# Designing a minibinder against bacterial thioredoxin

Target, bacterial thioredoxin: MSVFSITNNNYHEEVVASGKPVLLDFWAPWCGPCKKLSPVVDKIAEENPHIKVGKVNVEEQRELAEKFHIMSIPALVLMKEGKAVASSVGVKPQAAIEKMLNS

Starting binder: MSERDRRRLERLLEELAELIPELNAADMELSPELQREFLRVLRRYRRRIRDRRVRSAIERRAEALENGEIEAVYQAAYYLRMLYARAVEAQ

Computed backbone of the complex, before any changes:
């Protein structure tokens, strides 16, 4: 299962034109809570091959973070067919994220 | 945003960046001492910066932090960095 780094350059191909749901993970290198969430997201990618995971570094991809109106990190956004259908803010246990994926 | 406020915002971000590693090392537990340090920094720059958006953002995060809301630290760092980046890009 692939975890992709999402940038302005590959966003359309990897997210909008994706044939699968995409879970976006907005993070920054200085963000302690983001680092706690990262292994949980990686495990979800391994256990859910029908979903892509895309990680967006908000220090490098400010335009994308602004496009999604990200006001706090970590933030997760579930994309289906190029549209945001669910989101969460903060560190969440795996079960909560999986519940969001099935909504 | 004036150049003076932009430089003050830059310094605020630097001070937050110096404190955030301590919070990360504490596994996001906000000790009274660390809380006081973050509040001292936020309030100093709230008094010095004139830009109303920046002042409002600082005030909201300081209020949340007074109430023990740990996320306010990371929210402040994230949102204020976005405001700074916009100010630089508008130059």
């Amino acid at each position: 299962m692939s975890v992709f780094s999402i940038t302005n350059n590959n966003y359309h191909e990897e997210v909008v034109a994706s044939g699968k749901p995409v879970l976006l993970d907005f993070w920054a290198p200085w963000c302690g809570p983001c680092k706690k969430l990262s292994p949980v997201v990686d495990k979800i990618a391994e256990e859910n091959p029908h979903i892509k995971v895309g990680k967006v570094n908000v220090e490098e991809q400010r335009e994308l973070a602004e496009k999604f109106h990200i006001m706090s990190i970590p933030a997760l956004v579930l994309m289906k067919e190029g549209k945001a259908v669910a989101s969460s803010v903060g560190v969440k246990p795996q079960a909560a994220i999986e519940k969001m994926l099935n909504s | 945003m004036s150049e003076r406020d932009r430089r003050r915002l830059e310094r605020l971000l630097e001070e937050l960046a110096e404190l955030i590693p301590e919070l990360n090392a504490a596994d996001m537990e906000l000790s009274p001492e660390l809380q006081r340090e973050f509040l001292r920094v936020l309030r100093r720059y709230r008094r010095r910066i004139r830009d109303r958006r920046v002042r409002s953002a600082i005030e909201r995060r300081a209020e949340a932090l007074e109430n023990g809301e740990i996320e306010a630290v990371y929210q402040a760092a994230y949102y204020l960095r976005m405001l700074y980046a916009r100010a630089v890009e508008a130059q």

All structures and binding outcomes here are computed predictions, not measurements.

## Round 1: R81Y

Q: What is the predicted effect of R81Y on binding?

A: Decline. Arg81, on the binder's fourth helix, rests against the target's Trp30, whereas tyrosine lies against the target's Glu59 instead. Leaving the tryptophan and losing a positive charge near that glutamate may both hurt. The starting design remains the parent.

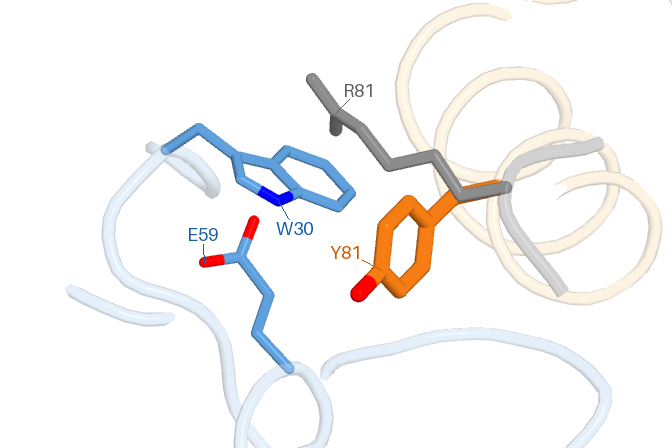
R81Y, with the old side chain in gray, the new one in orange, and target Trp30 and Glu59 in blue. The close-ups each come from a single predicted structure, whose polar contacts are dashed; only those that persist from model to model count as bonds in the text.

## Round 2: M28L+A77F

Q: How would you characterise the modelled outcome of M28L+A77F?

A: Improved binding. In a binder loop, Leu28 keeps methionine's contacts with target Pro33 and Lys36 and adds Gly32. On helix 4, Phe77 meets target Trp30 with a ring where alanine offered only a methyl group. Either could improve nonpolar packing, and both carry forward.

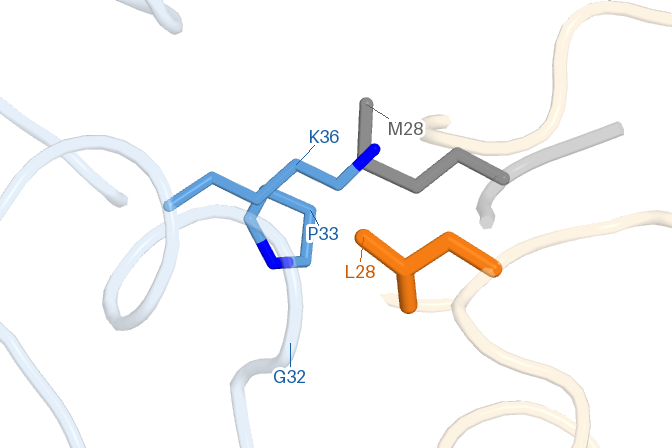
M28L beside target Gly32, Pro33 and Lys36.

## Round 3: Q75M+F77I

Q: Is predicted binding preserved with Q75M+F77I?

A: No, it falls sharply. In the parent, binder Gln75 grazes target Ser72 and Phe77 lies against target Trp30. The variant cannot be placed reliably on the target, so its contacts cannot tell us which change is responsible.

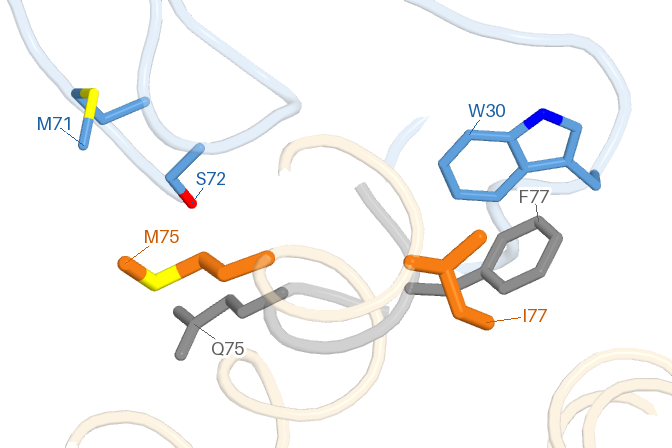
Q75M+F77I with target Trp30, Met71 and Ser72.

## Round 4: E89D

Q: Is the E89D variant expected to be a weaker or stronger partner?

A: Stronger, it appears. Near the end of binder helix 4, aspartate keeps glutamate's salt bridge to target Arg62 with a shorter side chain. Elsewhere, binder Asn24 gains a hydrogen bond to the target's Gly32 backbone, so the binder may settle a little differently. Asp89 joins the parent.

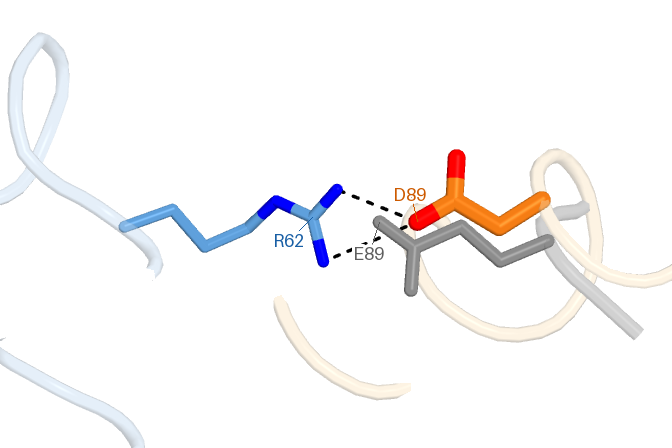
E89D beside target Arg62.

## Round 5: N24W+A85Q

Q: What does N24W+A85Q do to predicted binding, in brief?

A: A steep decline, with no dependable bound arrangement. Asn24, on binder helix 1, had hydrogen-bonded to the backbone of target Trp30 and Gly32, while binder Ala85 sat against target Arg62. Both replacements are bulkier and might crowd the interface, but their effects cannot be separated.

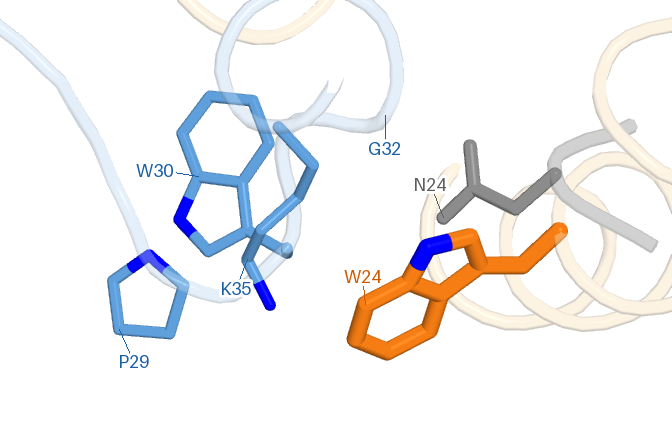
N24W with target Pro29, Trp30, Gly32 and Lys35.

## Round 6: R61F

Q: What binding outcome is computed for R61F?

A: Improved binding. Neither residue at this position on binder helix 3 makes lasting contact with the target. Elsewhere, binder Glu71 gains a hydrogen bond to the target's Val91 backbone, and binder Arg81 picks up contact with target Trp30. The benefit is presumably indirect, and Phe61 is kept.

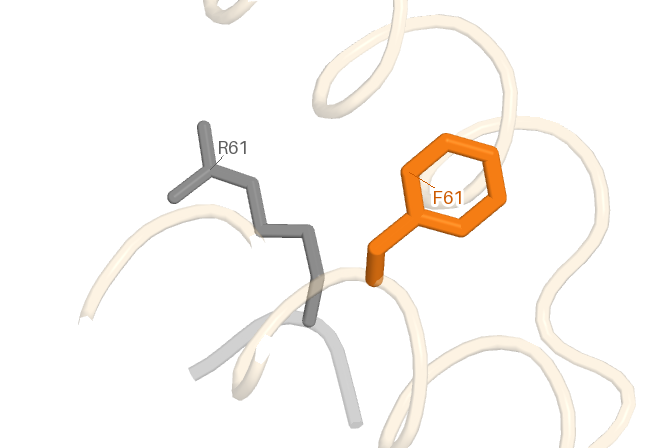
R61F, with no target residue near enough to draw.

## Round 7: P21A+Q75N

Q: Does modelled binding hold up with P21A+Q75N?

A: It holds and improves. Binder position 21 has no stable target contact either way, though alanine generally suits a helix better than proline. Binder Asn75 stays against target Ser72 and adds a hydrogen bond to the Ile73 backbone. Neither change can take sole credit, and both enter the parent.

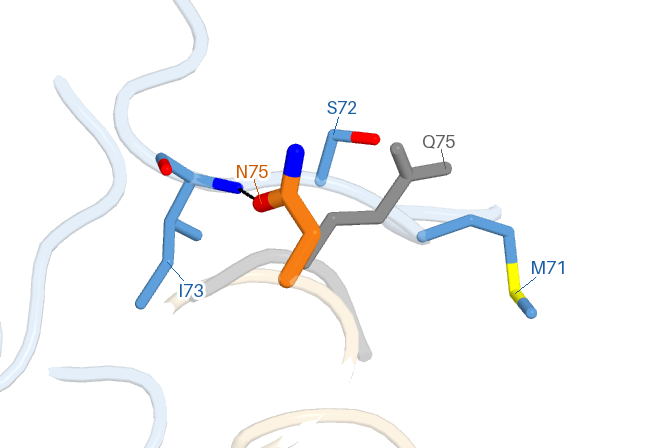
Q75N beside target Met71, Ser72 and Ile73.

## Round 8: N24V+Y74L

Q: Does N24V+Y74L make a weaker or stronger predicted partner?

A: Much weaker, it appears, and its position on the target is uncertain. Valine's side chain cannot make binder Asn24's hydrogen bonds. Leucine removes the ring of binder Tyr74, which covered the target from Trp30 through Pro33. Either loss could undermine the hold on this stretch.

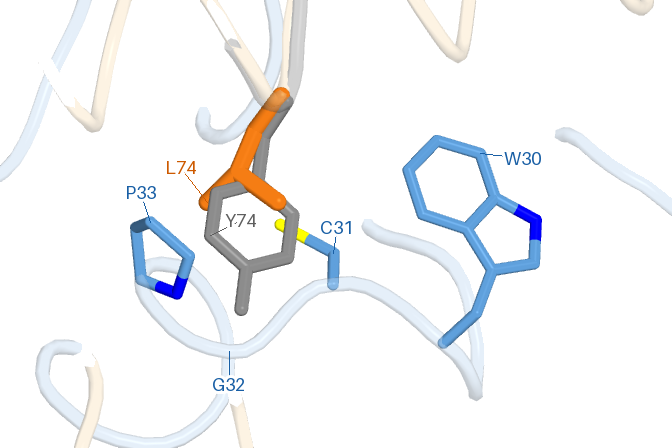
Y74L laid onto the parent's pose, with target Trp30, Cys31, Gly32 and Pro33.

## Round 9: F77I

Q: Which word sums up the predicted effect of F77I?

A: Decline. Binder Ile77 still touches target Trp30, but a branched side chain probably fits the tryptophan less well than a flat ring. Binder Asp89 also loses its salt bridge to target Arg62. The parent keeps Phe77.

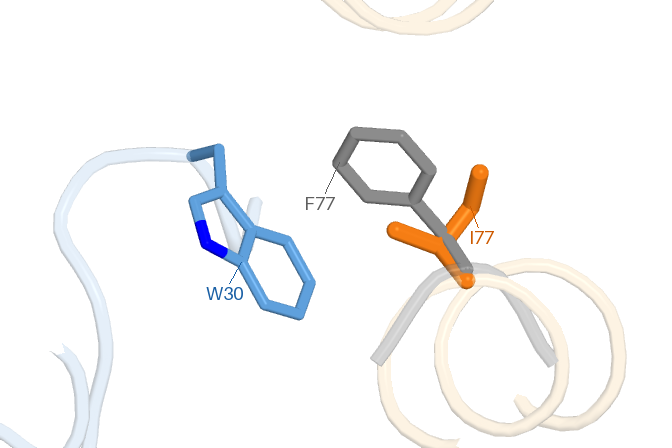
F77I against target Trp30.

## Round 10: N24M+Y74F

Q: How does N24M+Y74F fare in the prediction?

A: Binding is impaired. Binder Phe74 keeps tyrosine's contacts, while Met24 trades the backbone hydrogen bonds for packing against target Trp30, Gly32 and Lys35. Binder Asp27 loses its salt bridge to target Lys36, and Leu28 leaves target Pro33. This points toward position 24, although the missing tyrosine hydroxyl could contribute.

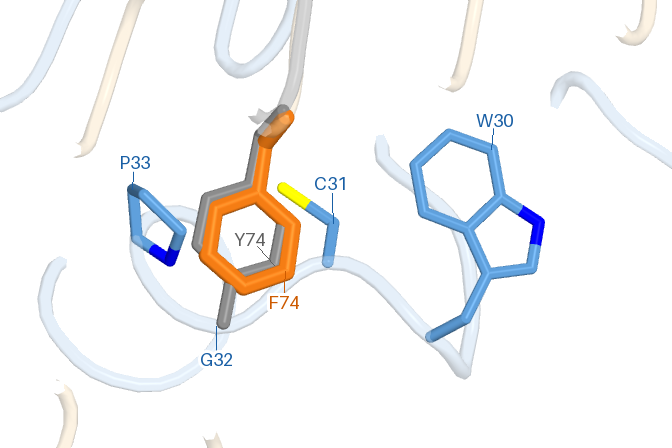
Y74F over target Trp30, Cys31, Gly32 and Pro33.

## Round 11: E71L+Y78L

Q: Is computed binding preserved with E71L+Y78L?

A: Yes, essentially. Binder Leu71 gives up glutamate's contact with target Pro33 and its bond to the Val91 backbone, only brushing nearby residues. Binder Leu78 retains target Trp30, Met71 and Ile73, but loses tyrosine's contacts with Val58 and Ile70, hydrogen bond included.

Binder Met82 also leaves target Met71, while binder Asn75 gains a hydrogen bond to target Ser72. That bond and the remaining nonpolar packing may cushion the losses. The parent stays.

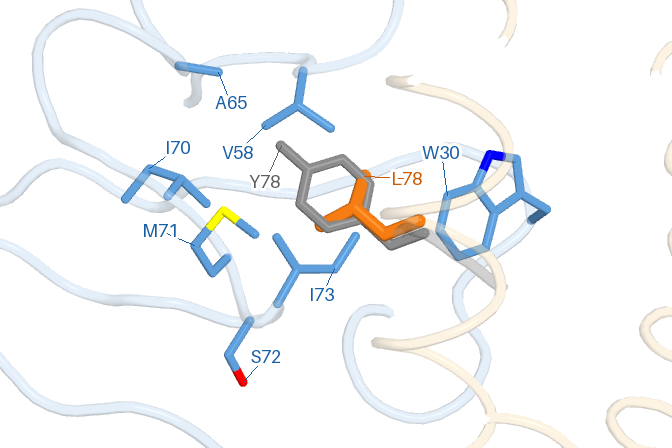
Y78L among target Trp30, Val58, Ile70, Met71 and Ile73.

## Round 12: R53E+N75Q

Q: Should we expect a weaker or stronger partner from R53E+N75Q?

A: Apparently neither. The charge reversal on binder helix 3 involves no persistent target contact. Binder Gln75 still meets target Ser72 but drops the bond to the Ile73 backbone. Unless R53E compensates, that bond adds little, which cautions against crediting it for round 7. Neither change is kept.

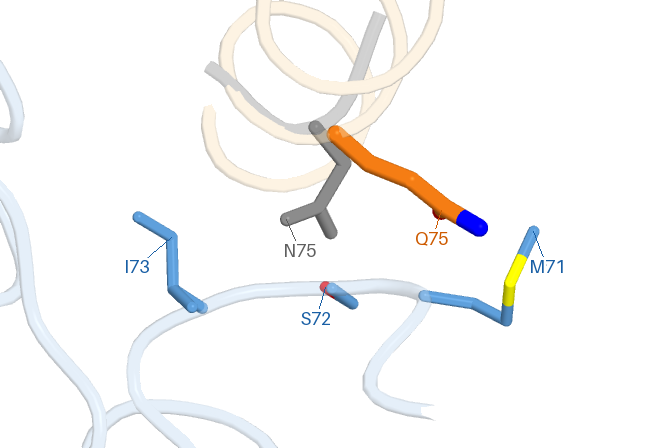
N75Q beside target Met71, Ser72 and Ile73.

## Round 13: M82L

Q: What effect is M82L predicted to have on binding?

A: None. On binder helix 4, leucine rests against target Met71 just as methionine does. Similar size and nonpolar character seem sufficient here, and the parent retains Met82.

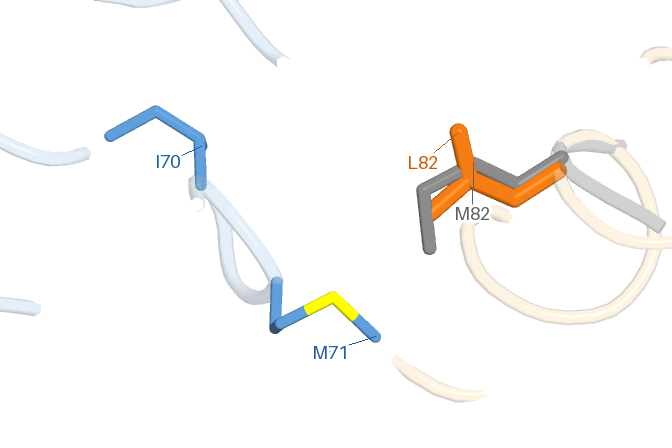
M82L near target Ile70 and Met71.

## Round 14: F77I+D89M

Q: How would you describe the computed outcome of F77I+D89M?

A: Impaired binding. Binder Ile77 still meets target Trp30, but uncharged Met89 lets go of target Arg62. Binder Arg81 now sits near that like-charged arginine, and Asn75 loses its backbone bond, though binder Arg86 gains a salt bridge to target Glu66. F77I is already unfavorable alone, so the cost of D89M is unclear.

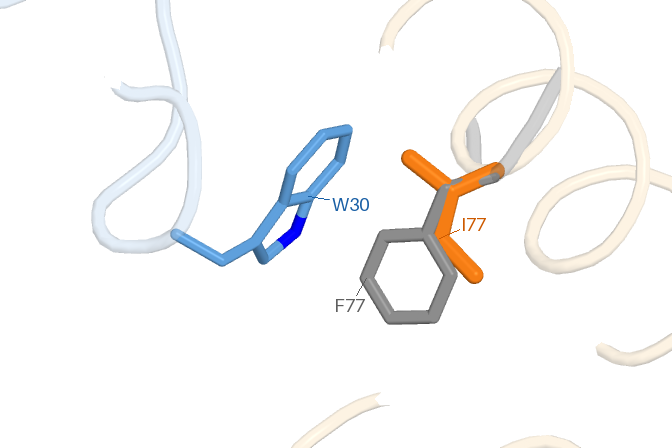
F77I beside target Trp30.

## Round 15: N24D+L28G

Q: Does predicted binding survive N24D+L28G intact?

A: No, it is greatly reduced. Binder Asp24 forms a salt bridge with target Lys35 in place of asparagine's backbone bonds, which its charged side chain cannot donate. Binder Gly28 abandons leucine's contacts with target Gly32, Pro33 and Lys36. The binder's Asp27 also loses target Lys36, and its Asp89 comes near the like-charged target Glu66. The new salt bridge seems poor compensation.

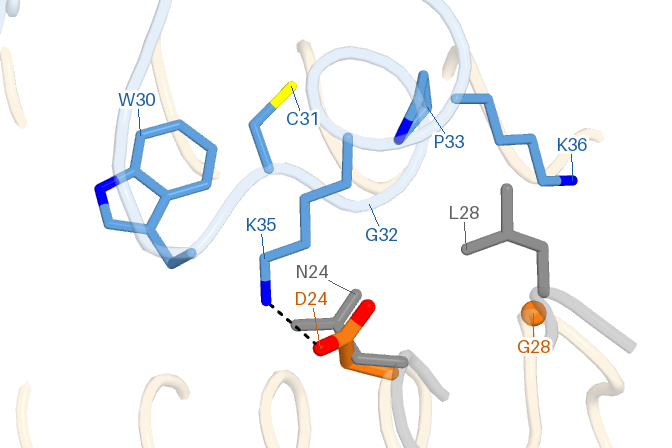
N24D+L28G along target Trp30 to Pro33, Lys35 and Lys36.

## Round 16: E71R+R81E

Q: Is the modelled E71R+R81E variant a weaker or stronger partner?

A: Far weaker, it appears, with no trustworthy placement on the target. In the parent, binder Glu71 bonds to the target's Val91 backbone, and binder Arg81 touches target Trp30 and pairs with Glu59. Glutamate at 81 would plausibly repel Glu59, but either charge reversal could be responsible.

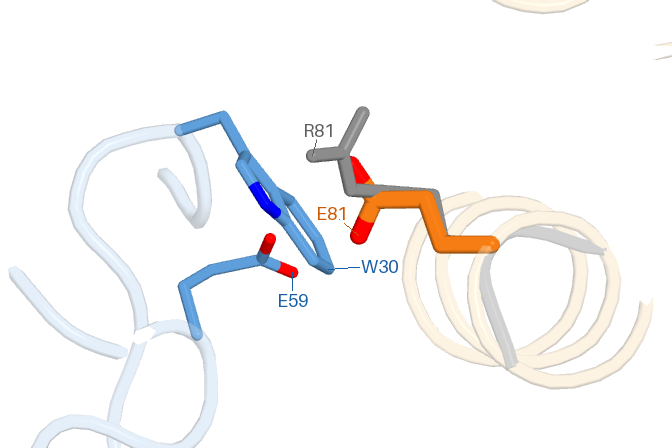
R81E laid onto the parent's pose, with target Trp30 and Glu59.

## Round 17: N24P

Q: Briefly, what is the predicted consequence of N24P?

A: A large decline. Binder Pro24 loses the bonds to target Trp30 and Gly32 and makes no lasting contact of its own. Binder Asp27 parts from target Lys36, and Leu28 from target Gly32 and Pro33. Asn24 seems to anchor this segment, and proline may also distort helix 1.

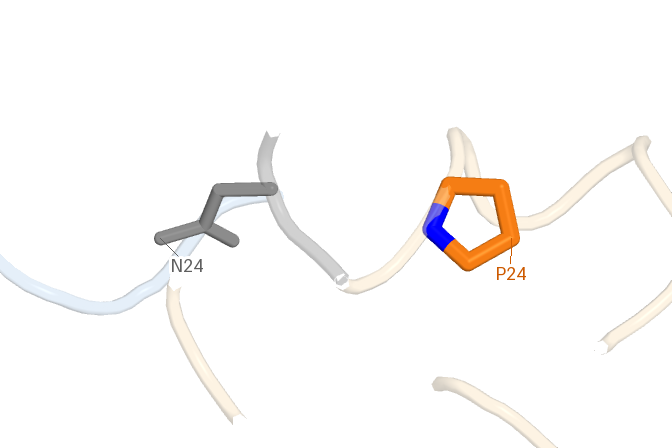
N24P with the old binder laid onto the new pose, and no target residue close enough to show.

## Round 18: Y78S

Q: What is the modelled binding outcome of Y78S?

A: Severely impaired binding. Binder Tyr78 touches target Trp30, Val58, Ile70, Met71 and Ile73 and bonds to the Ile70 backbone, whereas serine reaches only Trp30. Since leucine was tolerated alongside E71L, lost nonpolar bulk probably matters more than the lost hydrogen bond.

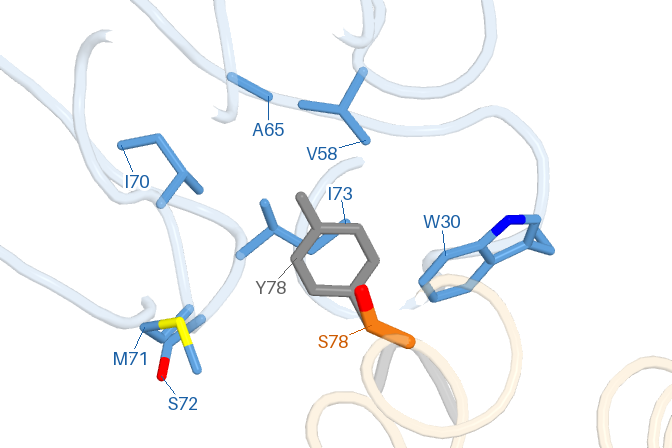
Y78S among target Trp30, Val58, Ile70, Met71 and Ile73.

## Round 19: R81V+M82Y

Q: Is binding expected to be preserved with R81V+M82Y?

A: No, it drops substantially. Binder Val81 loses arginine's contact with target Trp30 and its salt bridge to Glu59, which it merely grazes. Binder Tyr82 lies against target Glu66 instead of Met71. Both leave a nonpolar partner behind, and either may contribute.

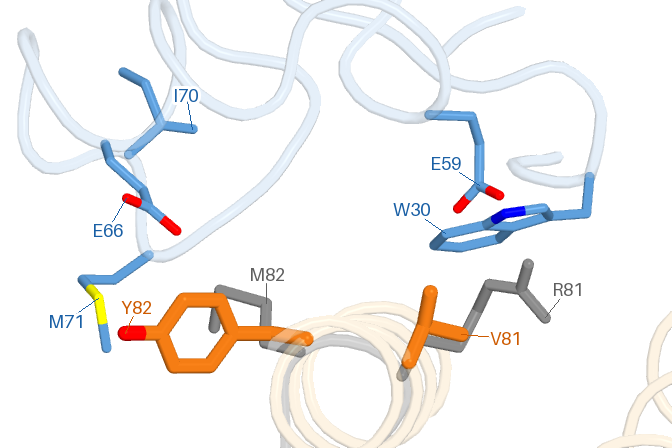
R81V+M82Y with target Trp30, Glu59, Glu66, Ile70 and Met71.

## The best design

The round 7 design, P21A+M28L+R61F+Q75N+A77F+E89D, comes out best. It is predicted to bind far better than the start, with a confidently modelled interface.

Final binder: MSERDRRRLERLLEELAELIAELNAADLELSPELQREFLRVLRRYRRRIRDRRVRSAIERFAEALENGEIEAVYNAFYYLRMLYARAVDAQ

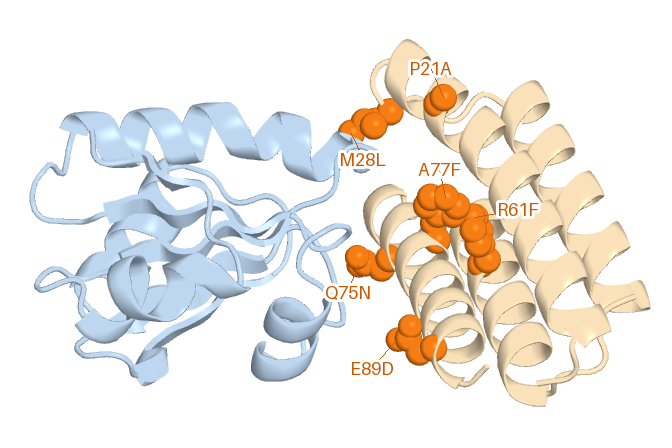
The final complex, with the target in pale blue, the binder in pale orange, and changed side chains as orange spheres.

## What this target wants

The predictions favor covering the target's Trp30 to Pro33 stretch, with aromatic rings at binder positions 74 and 77 and leucine at 28. They also favor binder Asn24, which bonds to that stretch's backbone. Every variant replacing it fares worse, though only proline is tested alone.

Binder position 78 appears to need a sizeable hydrophobic side chain against target Trp30, Met71 and Ile73. At binder position 82, methionine or leucine suits target Met71.

Around this core, the favored design pairs binder Asp27 with target Lys36, Arg81 with Glu59, and Asp89 with Arg62. The backbone bonds from binder Glu71 and Asn75 look more dispensable. Binder Phe61 is favored without any stable target contact.

On these predictions, the changes to avoid are replacing the binder's Asn24 or Arg81, swapping Phe77 for isoleucine, and shrinking Tyr78 to a small polar residue.